# Replacements in an antibody Fv against RNA polymerase subunit epsilon

A strand tyrosine, contacted by both antibody chains, distinguished the modelled binding site on DNA-directed RNA polymerase subunit epsilon from Lactobacillaceae. All structures and binding effects were computed from modelled interfaces, not measured.

Target sequence: MIYKVLYQPNPQENPKRESTKSLYLNANTEAEVRDLIRDNTSYTVEYIQPLAGKHLEFEQKEPGFKITEFK

Starting Fv: VH: QVQLVQSGAEVKKPGSSVKVSCKASGGSFDGFAVNWVRQAPGQGLEWMGGIIPRYGRTNYAQKFQGRVTITADKSTSTAYMELSSLRSEDTAVYYCARYSVNPGDDKYPEDVWGQGTTVTVSS VL: QSVLTQPPSASGTPGQRVTISCSGSSSKKRFPLINWYQQLPGTAPKLLIYDDDDRPSGVPDRFSGSKSGTSASLAISGLQSEDEADYYCAAHENYPIFTVFGGGIKLTVL

Modelled complex:
């Protein structure tokens, strides 16, 4: 399942709406998404949205859409 | 079927506050956003703000910033909207509504609206 | 999307097909997925169409939605007197949460 993750990239700054970034992950559960972010980044997760159907198709049409993969 | 049941009509004096409740009957707000929308007599729908109870995240329309507070109690499946410093222009029907934040899941295909709460602000 | 625009009114006769429109700005953001609500006089709004063209259980198939470019449409076939109502288009955003409503369109059935 594809998840849209909204996050703050800098843990040393106070959270601000204008600094919020998004990425897309393929995972089986929200818990797996949280584990991937914890294990591979220092990001602070603000929101996790599962995407399916027309909403996934809508996101896929945004310029620069890509699935993030961690090695 | 889920129903959103709102608290009863209120008559308020200018300068006072009102707090409207919205209880999900036969369901919950988990996986949903809750909007508060008002409608003055003869007017269209006006979004006031909303909350995603799972994350505790709120946002308010700029017009109401500083006067509106939206909260939720997950244990009772109840959302609240409080509007302060009431004026006669705040006379309206106040609706709560939920919509899915997990779109594309057949389990959450539709929005549900409360019956509305009439708030009358008079001298 | 900061604004959804609807004409203020429309009319039709029983049995006719009418189309109600909703348009948005496309300057910086793509035109969103659109929901449609019916509001009968003195009642709460009711969801008719979600995600542009999906119909909830219990909504007759004579109501249909479509979207092209920056315009969305609600079509009502076999118009009935009880379809006389206000119709709103809307778009929801999850983060930050907000909803944009169109100004509403009053449909009169003669």
């Amino acid at each position: 399942m594809i998840y849209k993750v909204l996050y703050q990239p800098n843990p040393q700054e106070n959270p601000k709406r204008e600094s919020t970034k998004s990425l897309y992950l393929n995972a089986n559960t929200e818990a797996e998404v949280r584990d991937l972010i914890r294990d591979n980044t220092s990001y602070t997760v603000e929101y996790i949205q599962p995407l399916a159907g027309k909403h996934l198709e809508f996101e896929q049409k945004e310029p620069g859409f890509k699935i993030t993969e961690f090695k | 079927q889920v129903q959103l049941v709102q608290s009863g009509a209120e008559v308020k004096k200018p300068g006072s506050s009102v707090k409207v409740s919205c209880k999900a009957s036969g369901g919950s707000f988990d996986g949903f956003a809750v909007n508060w929308v008002r409608q003055a007599p003869g007017q269209g729908l006006e979004w006031m703000g909303g909350i995603i109870p799972r994350y505790g995240r709120t946002n308010y329309a700029q017009k109401f910033q500083g006067r509106v507070t939206i909260t939720a109690d997950k244990s009772t499946s109840t959302a609240y909207m409080e509007l302060s410093s009431l004026r006669s222009e705040d006379t309206a029907v106040y609706y709560c509504a939920r919509y899915s934040v997990n779109p594309g899941d057949d389990k959450y295909p539709e929005d549900v609206w409360g019956q509305g709460t009439t708030v009358t602000v008079s001298s | 999307q900061s604004v959804l625009t609807q004409p203020p009114s429309a009319s039709g006769t029983p049995g006719q097909r009418v189309t109600i429109s909703c348009s948005g700005s496309s300057s910086k953001k793509r035109f969103p997925l659109i929901n449609w609500y019916q509001q009968l006089p003195g009642t709460a709004p009711k969801l008719l169409i979600y995600d542009d063209d999906d119909r909830p259980s219990g909504v007759p198939d004579r109501f249909s939605g479509s979207k092209s470019g920056t315009s969305a449409s609600l079509a009502i076939s076999g118009l009935q007197s009880e379809d006389e109502a206000d119709y709103y288009c809307a778009a929801h955003e999850n983060y930050p949460i907000f909803t944009v409503f169109g100004g509403g369109i009053k449909l009169t059935v003669l």

Numbering ran sequentially along each chain, without an antibody scheme. The tyrosine, target Y47, met CDR-H2 and CDR-L3, while CDR-L1 and CDR-L2 faced helical target residues from K54 to K61. Each candidate was made from and compared with the baseline, the best design up to that point.

## Light-chain R to Y at position 30

In CDR-L1, R30 lay against target F58 and K61, hydrogen-bonded to the F58 backbone and formed a salt bridge with E62. Tyrosine decreased predicted affinity. It kept only the K61 contact, and new packing between light-chain K29 and target P63 apparently could not offset the lost polar bonds.

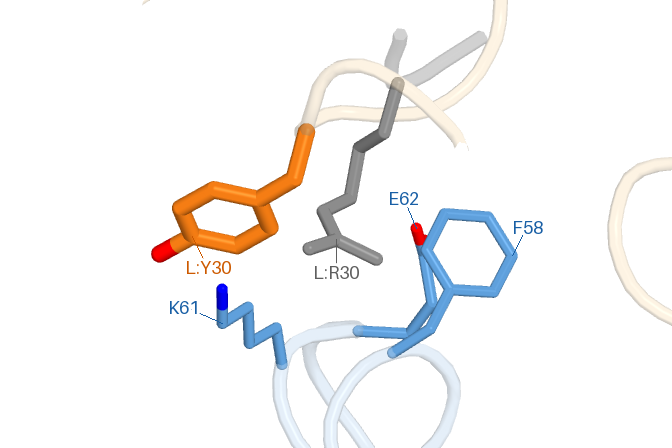
Light-chain R to Y at position 30, with the old side chain in gray, the new in orange and target F58, K61 and E62 in blue. Throughout, dashed lines are the polar contacts of just the one model drawn; the text counts only contacts that most of the models share.

## Heavy-chain Y to H at position 55

Y55 of CDR-H2 rested on target Y47 and hydrogen-bonded to the I48 backbone. The histidine candidate was a poorer predicted binder. Its smaller ring only grazed Y47 and was probably too short to reach that backbone.

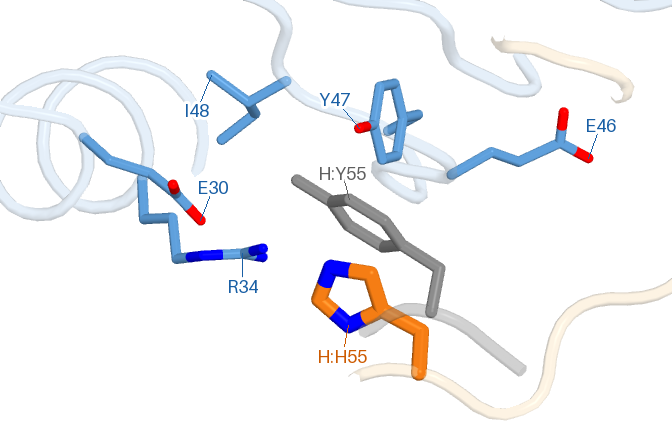
Heavy-chain Y to H at position 55, with target E30, R34, E46, Y47 and I48.

## Heavy-chain G to Y at position 104

G104 of CDR-H3 made marginal contact with target A52. With tyrosine, predicted affinity was essentially unchanged, and glycine was retained. The ring met target M1, P50, L51 and A52, and the residue hydrogen-bonded to the L51 backbone. The added contacts did not explain the neutral result, although losing glycine's flexibility may have offset them.

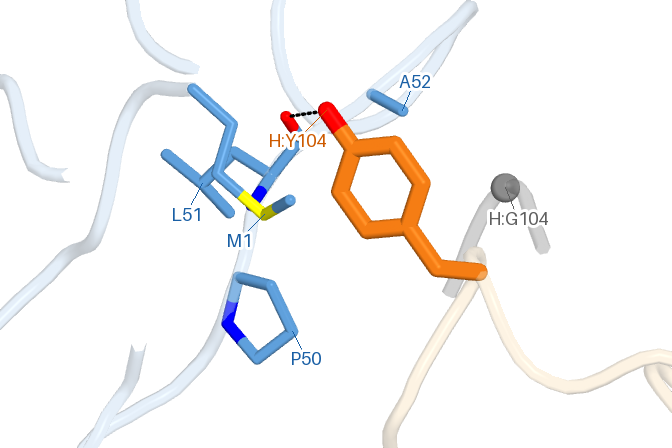
Heavy-chain G to Y at position 104 near target M1, P50, L51 and A52, with the old binder overlaid on the new pose.

## Heavy-chain R to L at position 57

R57 of CDR-H2 lay against target E46 and hydrogen-bonded to its backbone. Leucine increased predicted affinity, and this candidate became the baseline. L57 packed against target Y47, while light-chain N94 gained contact with target Q49. A compact nonpolar side chain beside the aromatic ring probably cost less to desolvate and immobilize than arginine.

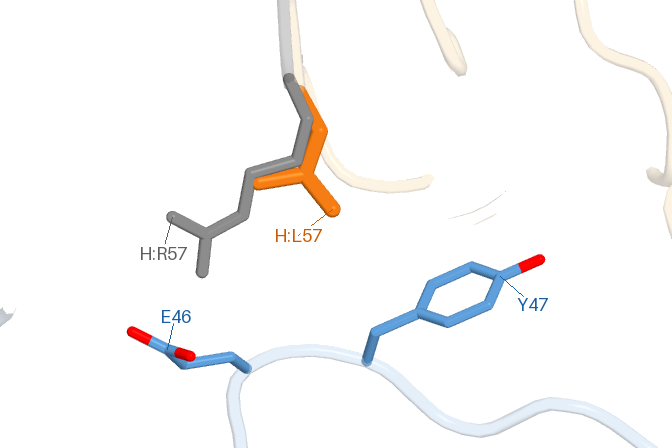
Heavy-chain R to L at position 57, with target E46 and Y47.

## Light-chain D to N at position 51

D51 of CDR-L2 hydrogen-bonded through its backbone to target K54, and both touched and hydrogen-bonded to H55. Asparagine gave a comparable predicted binder and was not adopted. The same contacts persisted, suggesting that they did not require a negative charge.

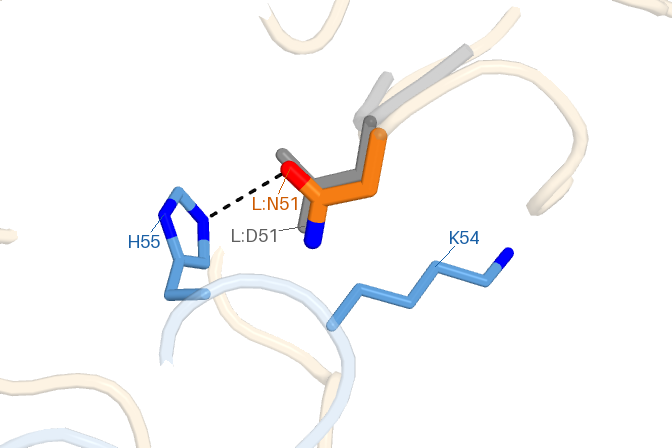
Light-chain D to N at position 51, with target K54 and H55.

## Light-chain Y to R at position 95

Y95 of CDR-L3 sat against target L6, E46 and Y47, with a hydrogen bond to E46. Predicted affinity decreased sharply with arginine. Those contacts vanished, light-chain N94 left target Y47, and the new positive charge lay near target K4. Lost aromatic packing and charge repulsion probably both contributed.

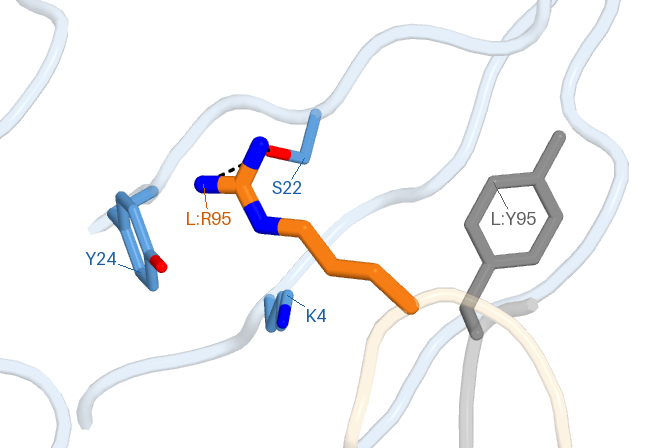
Light-chain Y to R at position 95 near target K4, S22 and Y24, with the old binder overlaid on the new pose.

## Light-chain F to N at position 98

F98 of CDR-L3 had no persistent target contact. Asparagine left predicted affinity about level, so the baseline stood. It also stayed clear of the target, which probably accounted for the tolerance.

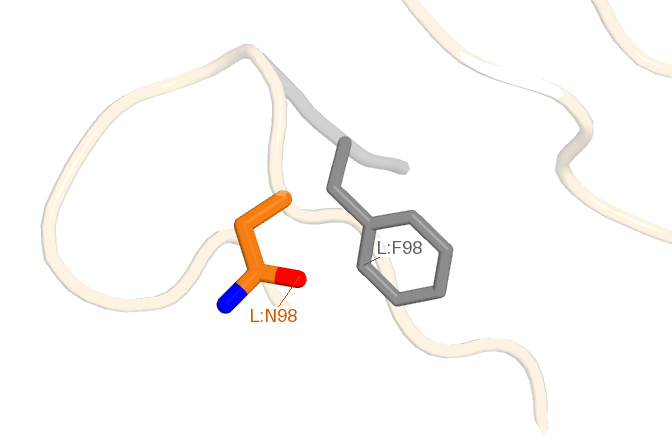
Light-chain F to N at position 98, with no target residue close enough to draw.

## Heavy-chain N to Y at position 59

In the baseline, N59 of CDR-H2 hydrogen-bonded to target R17. Tyrosine made a poorer predicted binder. It bonded to target E46 instead, and the pose shifted. Heavy-chain Y55 lost its bond to the target I48 backbone, while heavy-chain L57 and light-chain N94 left target Y47. Accommodating the larger ring appeared to disrupt its neighbours.

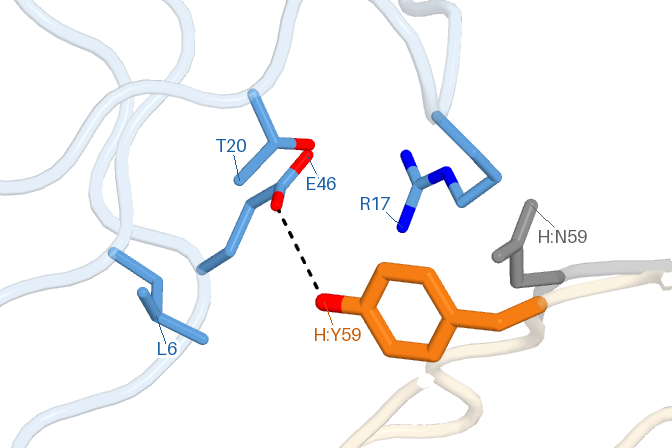
Heavy-chain N to Y at position 59 near target L6, R17, T20 and E46, with the old binder overlaid on the new pose.

## Heavy-chain K to L at position 107

K107 of CDR-H3 made no lasting contact with the target. The leucine candidate was a better predicted binder and became the baseline, carrying heavy-chain L57 with it. L107 did not engage the target either, but heavy-chain P103 gained packing against target L51 and A52, and heavy-chain Y108 hydrogen-bonded to target H55. The benefit was probably indirect, through the positioning of the loop.

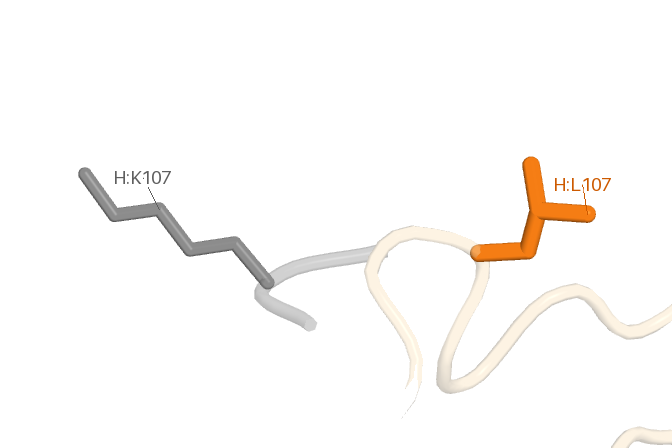
Heavy-chain K to L at position 107, with the old binder overlaid on the new pose and no target residue near enough to draw.

## Heavy-chain D to I at position 106

The adjacent D106 also lacked a stable target contact. Isoleucine caused a large decrease in predicted affinity. It formed no stable contact itself, while heavy-chain Y55, L57 and P103 lost packing against target I48, Y47 and L51, respectively. Aspartate may have supported a loop conformation that a branched nonpolar residue could not.

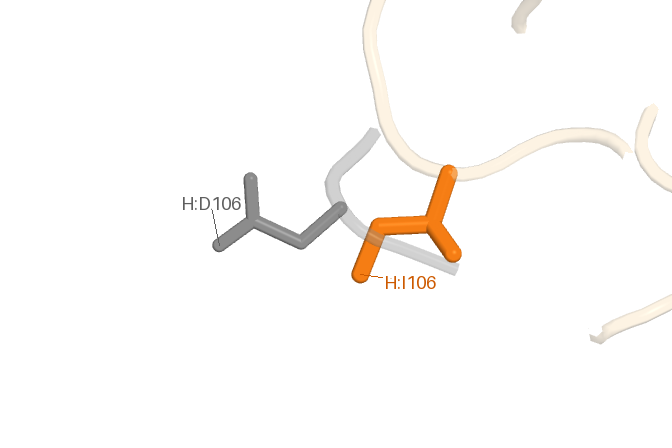
Heavy-chain D to I at position 106, with the old binder overlaid on the new pose and no target residue near enough to draw.

## Light-chain N to H at position 94

N94 of CDR-L3 touched target Y47 and Q49 and hydrogen-bonded to the latter. Predicted affinity decreased with histidine. The Q49 interactions survived but the Y47 contact did not, and heavy-chain packing against target I48 and A52 was lost. The ring probably fitted this space less well than the smaller amide.

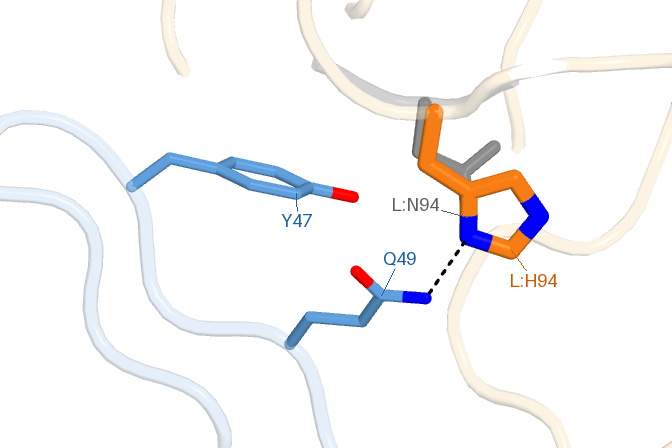
Light-chain N to H at position 94, with target Y47 and Q49.

## Heavy-chain D to Q at position 105

D105 of CDR-H3 had no consistent partner on the target. The glutamine replacement yielded a poorer predicted binder. Q105 reached target M1 and P50, but heavy-chain P103 left target L51 and A52, and heavy-chain Y108 lost its bond to target H55. The new contacts apparently came at the expense of more useful ones.

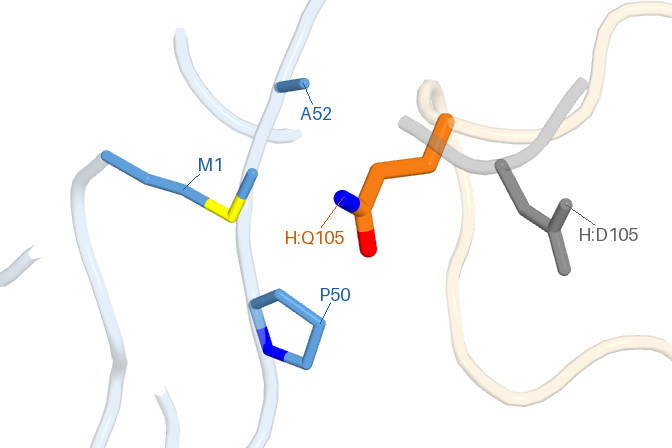
Heavy-chain D to Q at position 105, with target M1, P50 and A52.

## Light-chain H to F at position 92

H92 of CDR-L3 made no sustained target contact. With phenylalanine, the candidate was a much poorer predicted binder. F92 also stayed off the target, while heavy-chain Y55 lost packing against target I48, as did heavy-chain P103 against L51 and A52. Histidine may have helped organize the loops, but the contacts did not explain the size of the effect.

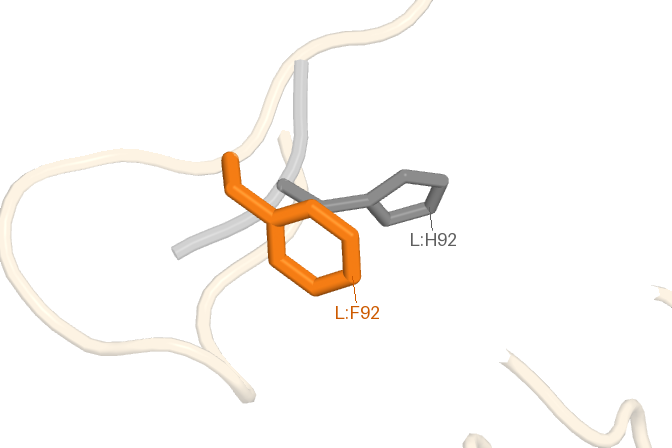
Light-chain H to F at position 92, with the old binder overlaid on the new pose and no target residue near enough to draw.

## Heavy-chain Y to H at position 108

Y108 of CDR-H3 hydrogen-bonded to target H55. Replacement with histidine decreased predicted affinity. The bond disappeared, as did contact between heavy-chain P103 and target A52. Histidine probably could not place a polar group where the tyrosine hydroxyl had been.

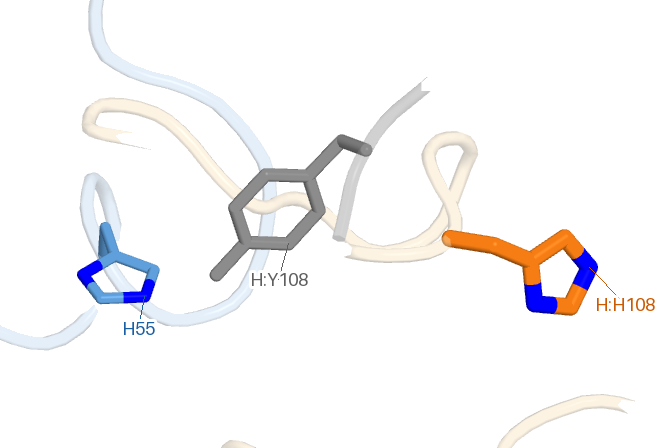
Heavy-chain Y to H at position 108, with target H55.

## Heavy-chain Y to W at position 108

The same Y108, bonded to target H55 in the baseline, was next replaced with tryptophan. This too was a poorer predicted binder. W108 held no stable target contact, and heavy-chain packing against target I48, L51 and A52 was lost. Together, the smaller and larger rings suggested that tyrosine's shape and hydroxyl mattered more than aromaticity alone.

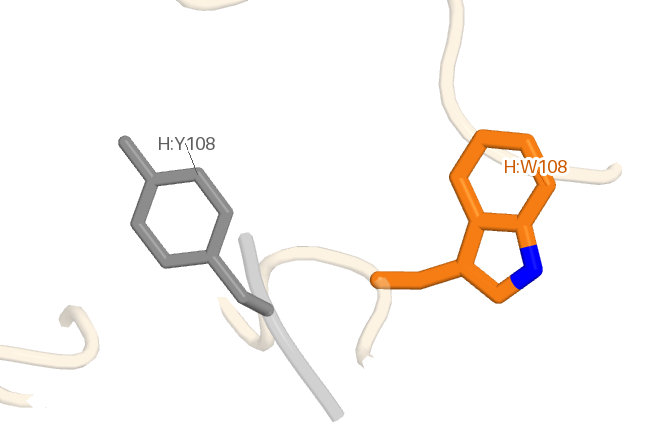
Heavy-chain Y to W at position 108, with the old binder overlaid on the new pose and no target residue near enough to draw.

## Heavy-chain P to G at position 103

P103 of CDR-H3 nestled against target L51, A52 and H55. Predicted affinity decreased with glycine. Its backbone hydrogen-bonded to the backbone of target P50 and A52, but the proline packing was gone, along with the bond from heavy-chain Y108 to target H55. Proline probably supplied both nonpolar surface and rigidity.

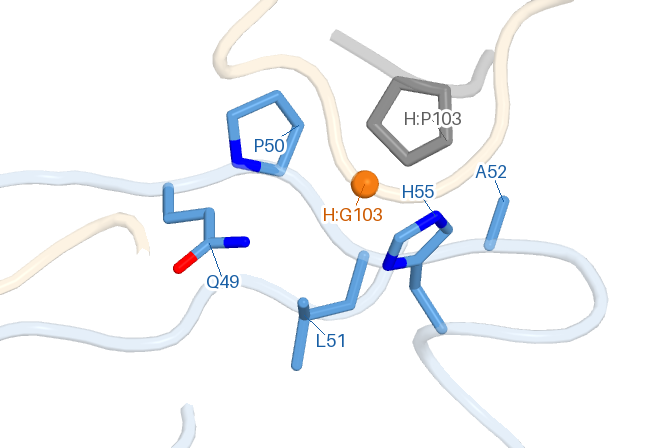
Heavy-chain P to G at position 103, with target Q49, P50, L51, A52 and H55.

## Light-chain R to K at position 30

R30 still contacted target F58 and K61, bonded to the F58 backbone and paired with E62. Lysine gave a poorer predicted binder. It preserved the packing and salt bridge but, like tyrosine earlier, lost the backbone hydrogen bond. Arginine's guanidinium group therefore appeared to offer more than charge.

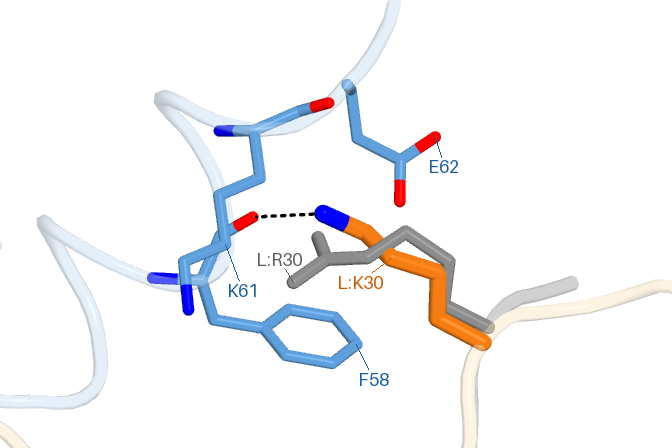
Light-chain R to K at position 30, with target F58, K61 and E62.

## Light-chain D to P at position 54

D54 of CDR-L2 formed a salt bridge with target K54. Proline decreased predicted affinity. It only brushed the lysine, and added packing there by light-chain D51 apparently did not make up for the lost charge pair.

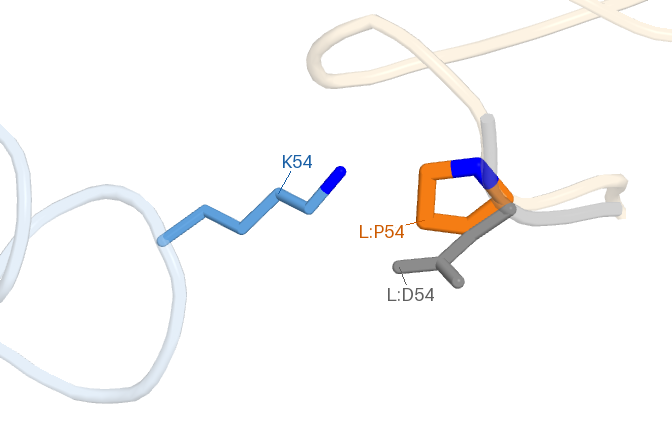
Light-chain D to P at position 54, with target K54.

## Heavy-chain R to L at position 57 with K to L at position 107

The best design carried these two replacements. It was a far better predicted binder than the starting Fv, although confidence in its modelled interface was moderate.

Final Fv: VH: QVQLVQSGAEVKKPGSSVKVSCKASGGSFDGFAVNWVRQAPGQGLEWMGGIIPRYGLTNYAQKFQGRVTITADKSTSTAYMELSSLRSEDTAVYYCARYSVNPGDDLYPEDVWGQGTTVTVSS VL: QSVLTQPPSASGTPGQRVTISCSGSSSKKRFPLINWYQQLPGTAPKLLIYDDDDRPSGVPDRFSGSKSGTSASLAISGLQSEDEADYYCAAHENYPIFTVFGGGIKLTVL

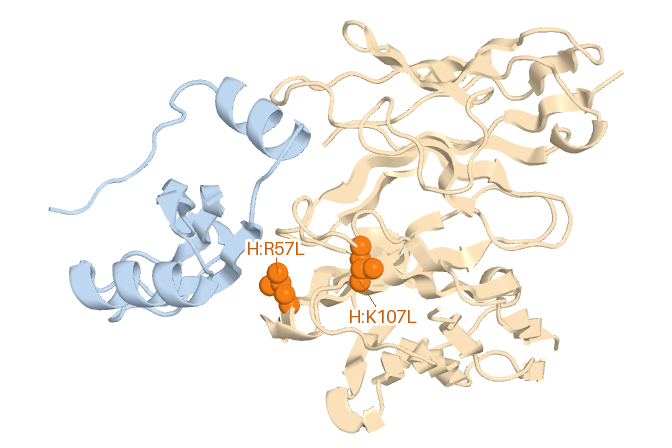
The whole final complex, with the target in pale blue, the binder in pale orange and side chains that differ from the start as orange spheres.

## What the predictions favored

Around target Y47, the predictions favored nonpolar and aromatic packing from heavy-chain I52, Y55 and L57 and light-chain Y95, with both tyrosines also making hydrogen bonds. Small amides suited heavy-chain position 59 and light-chain position 94 better than the rings tried there.

Along the target's helical surface, they favored complementary polar groups: light-chain D53 and D54 for target K54, light-chain R30 for target E62 and the F58 backbone, and heavy-chain Y108 for target H55. Light-chain position 51 accepted an acid or an amide. In CDR-H3, they favored P103 against target L51, A52 and H55, probably assisted indirectly by heavy-chain L107.

The predictions disfavored arginine at light-chain position 95, near target K4, and new contacts gained at the cost of established packing. They also favored retaining heavy-chain D105 and D106 and light-chain H92, polar residues that appeared to support the interface without binding the target directly.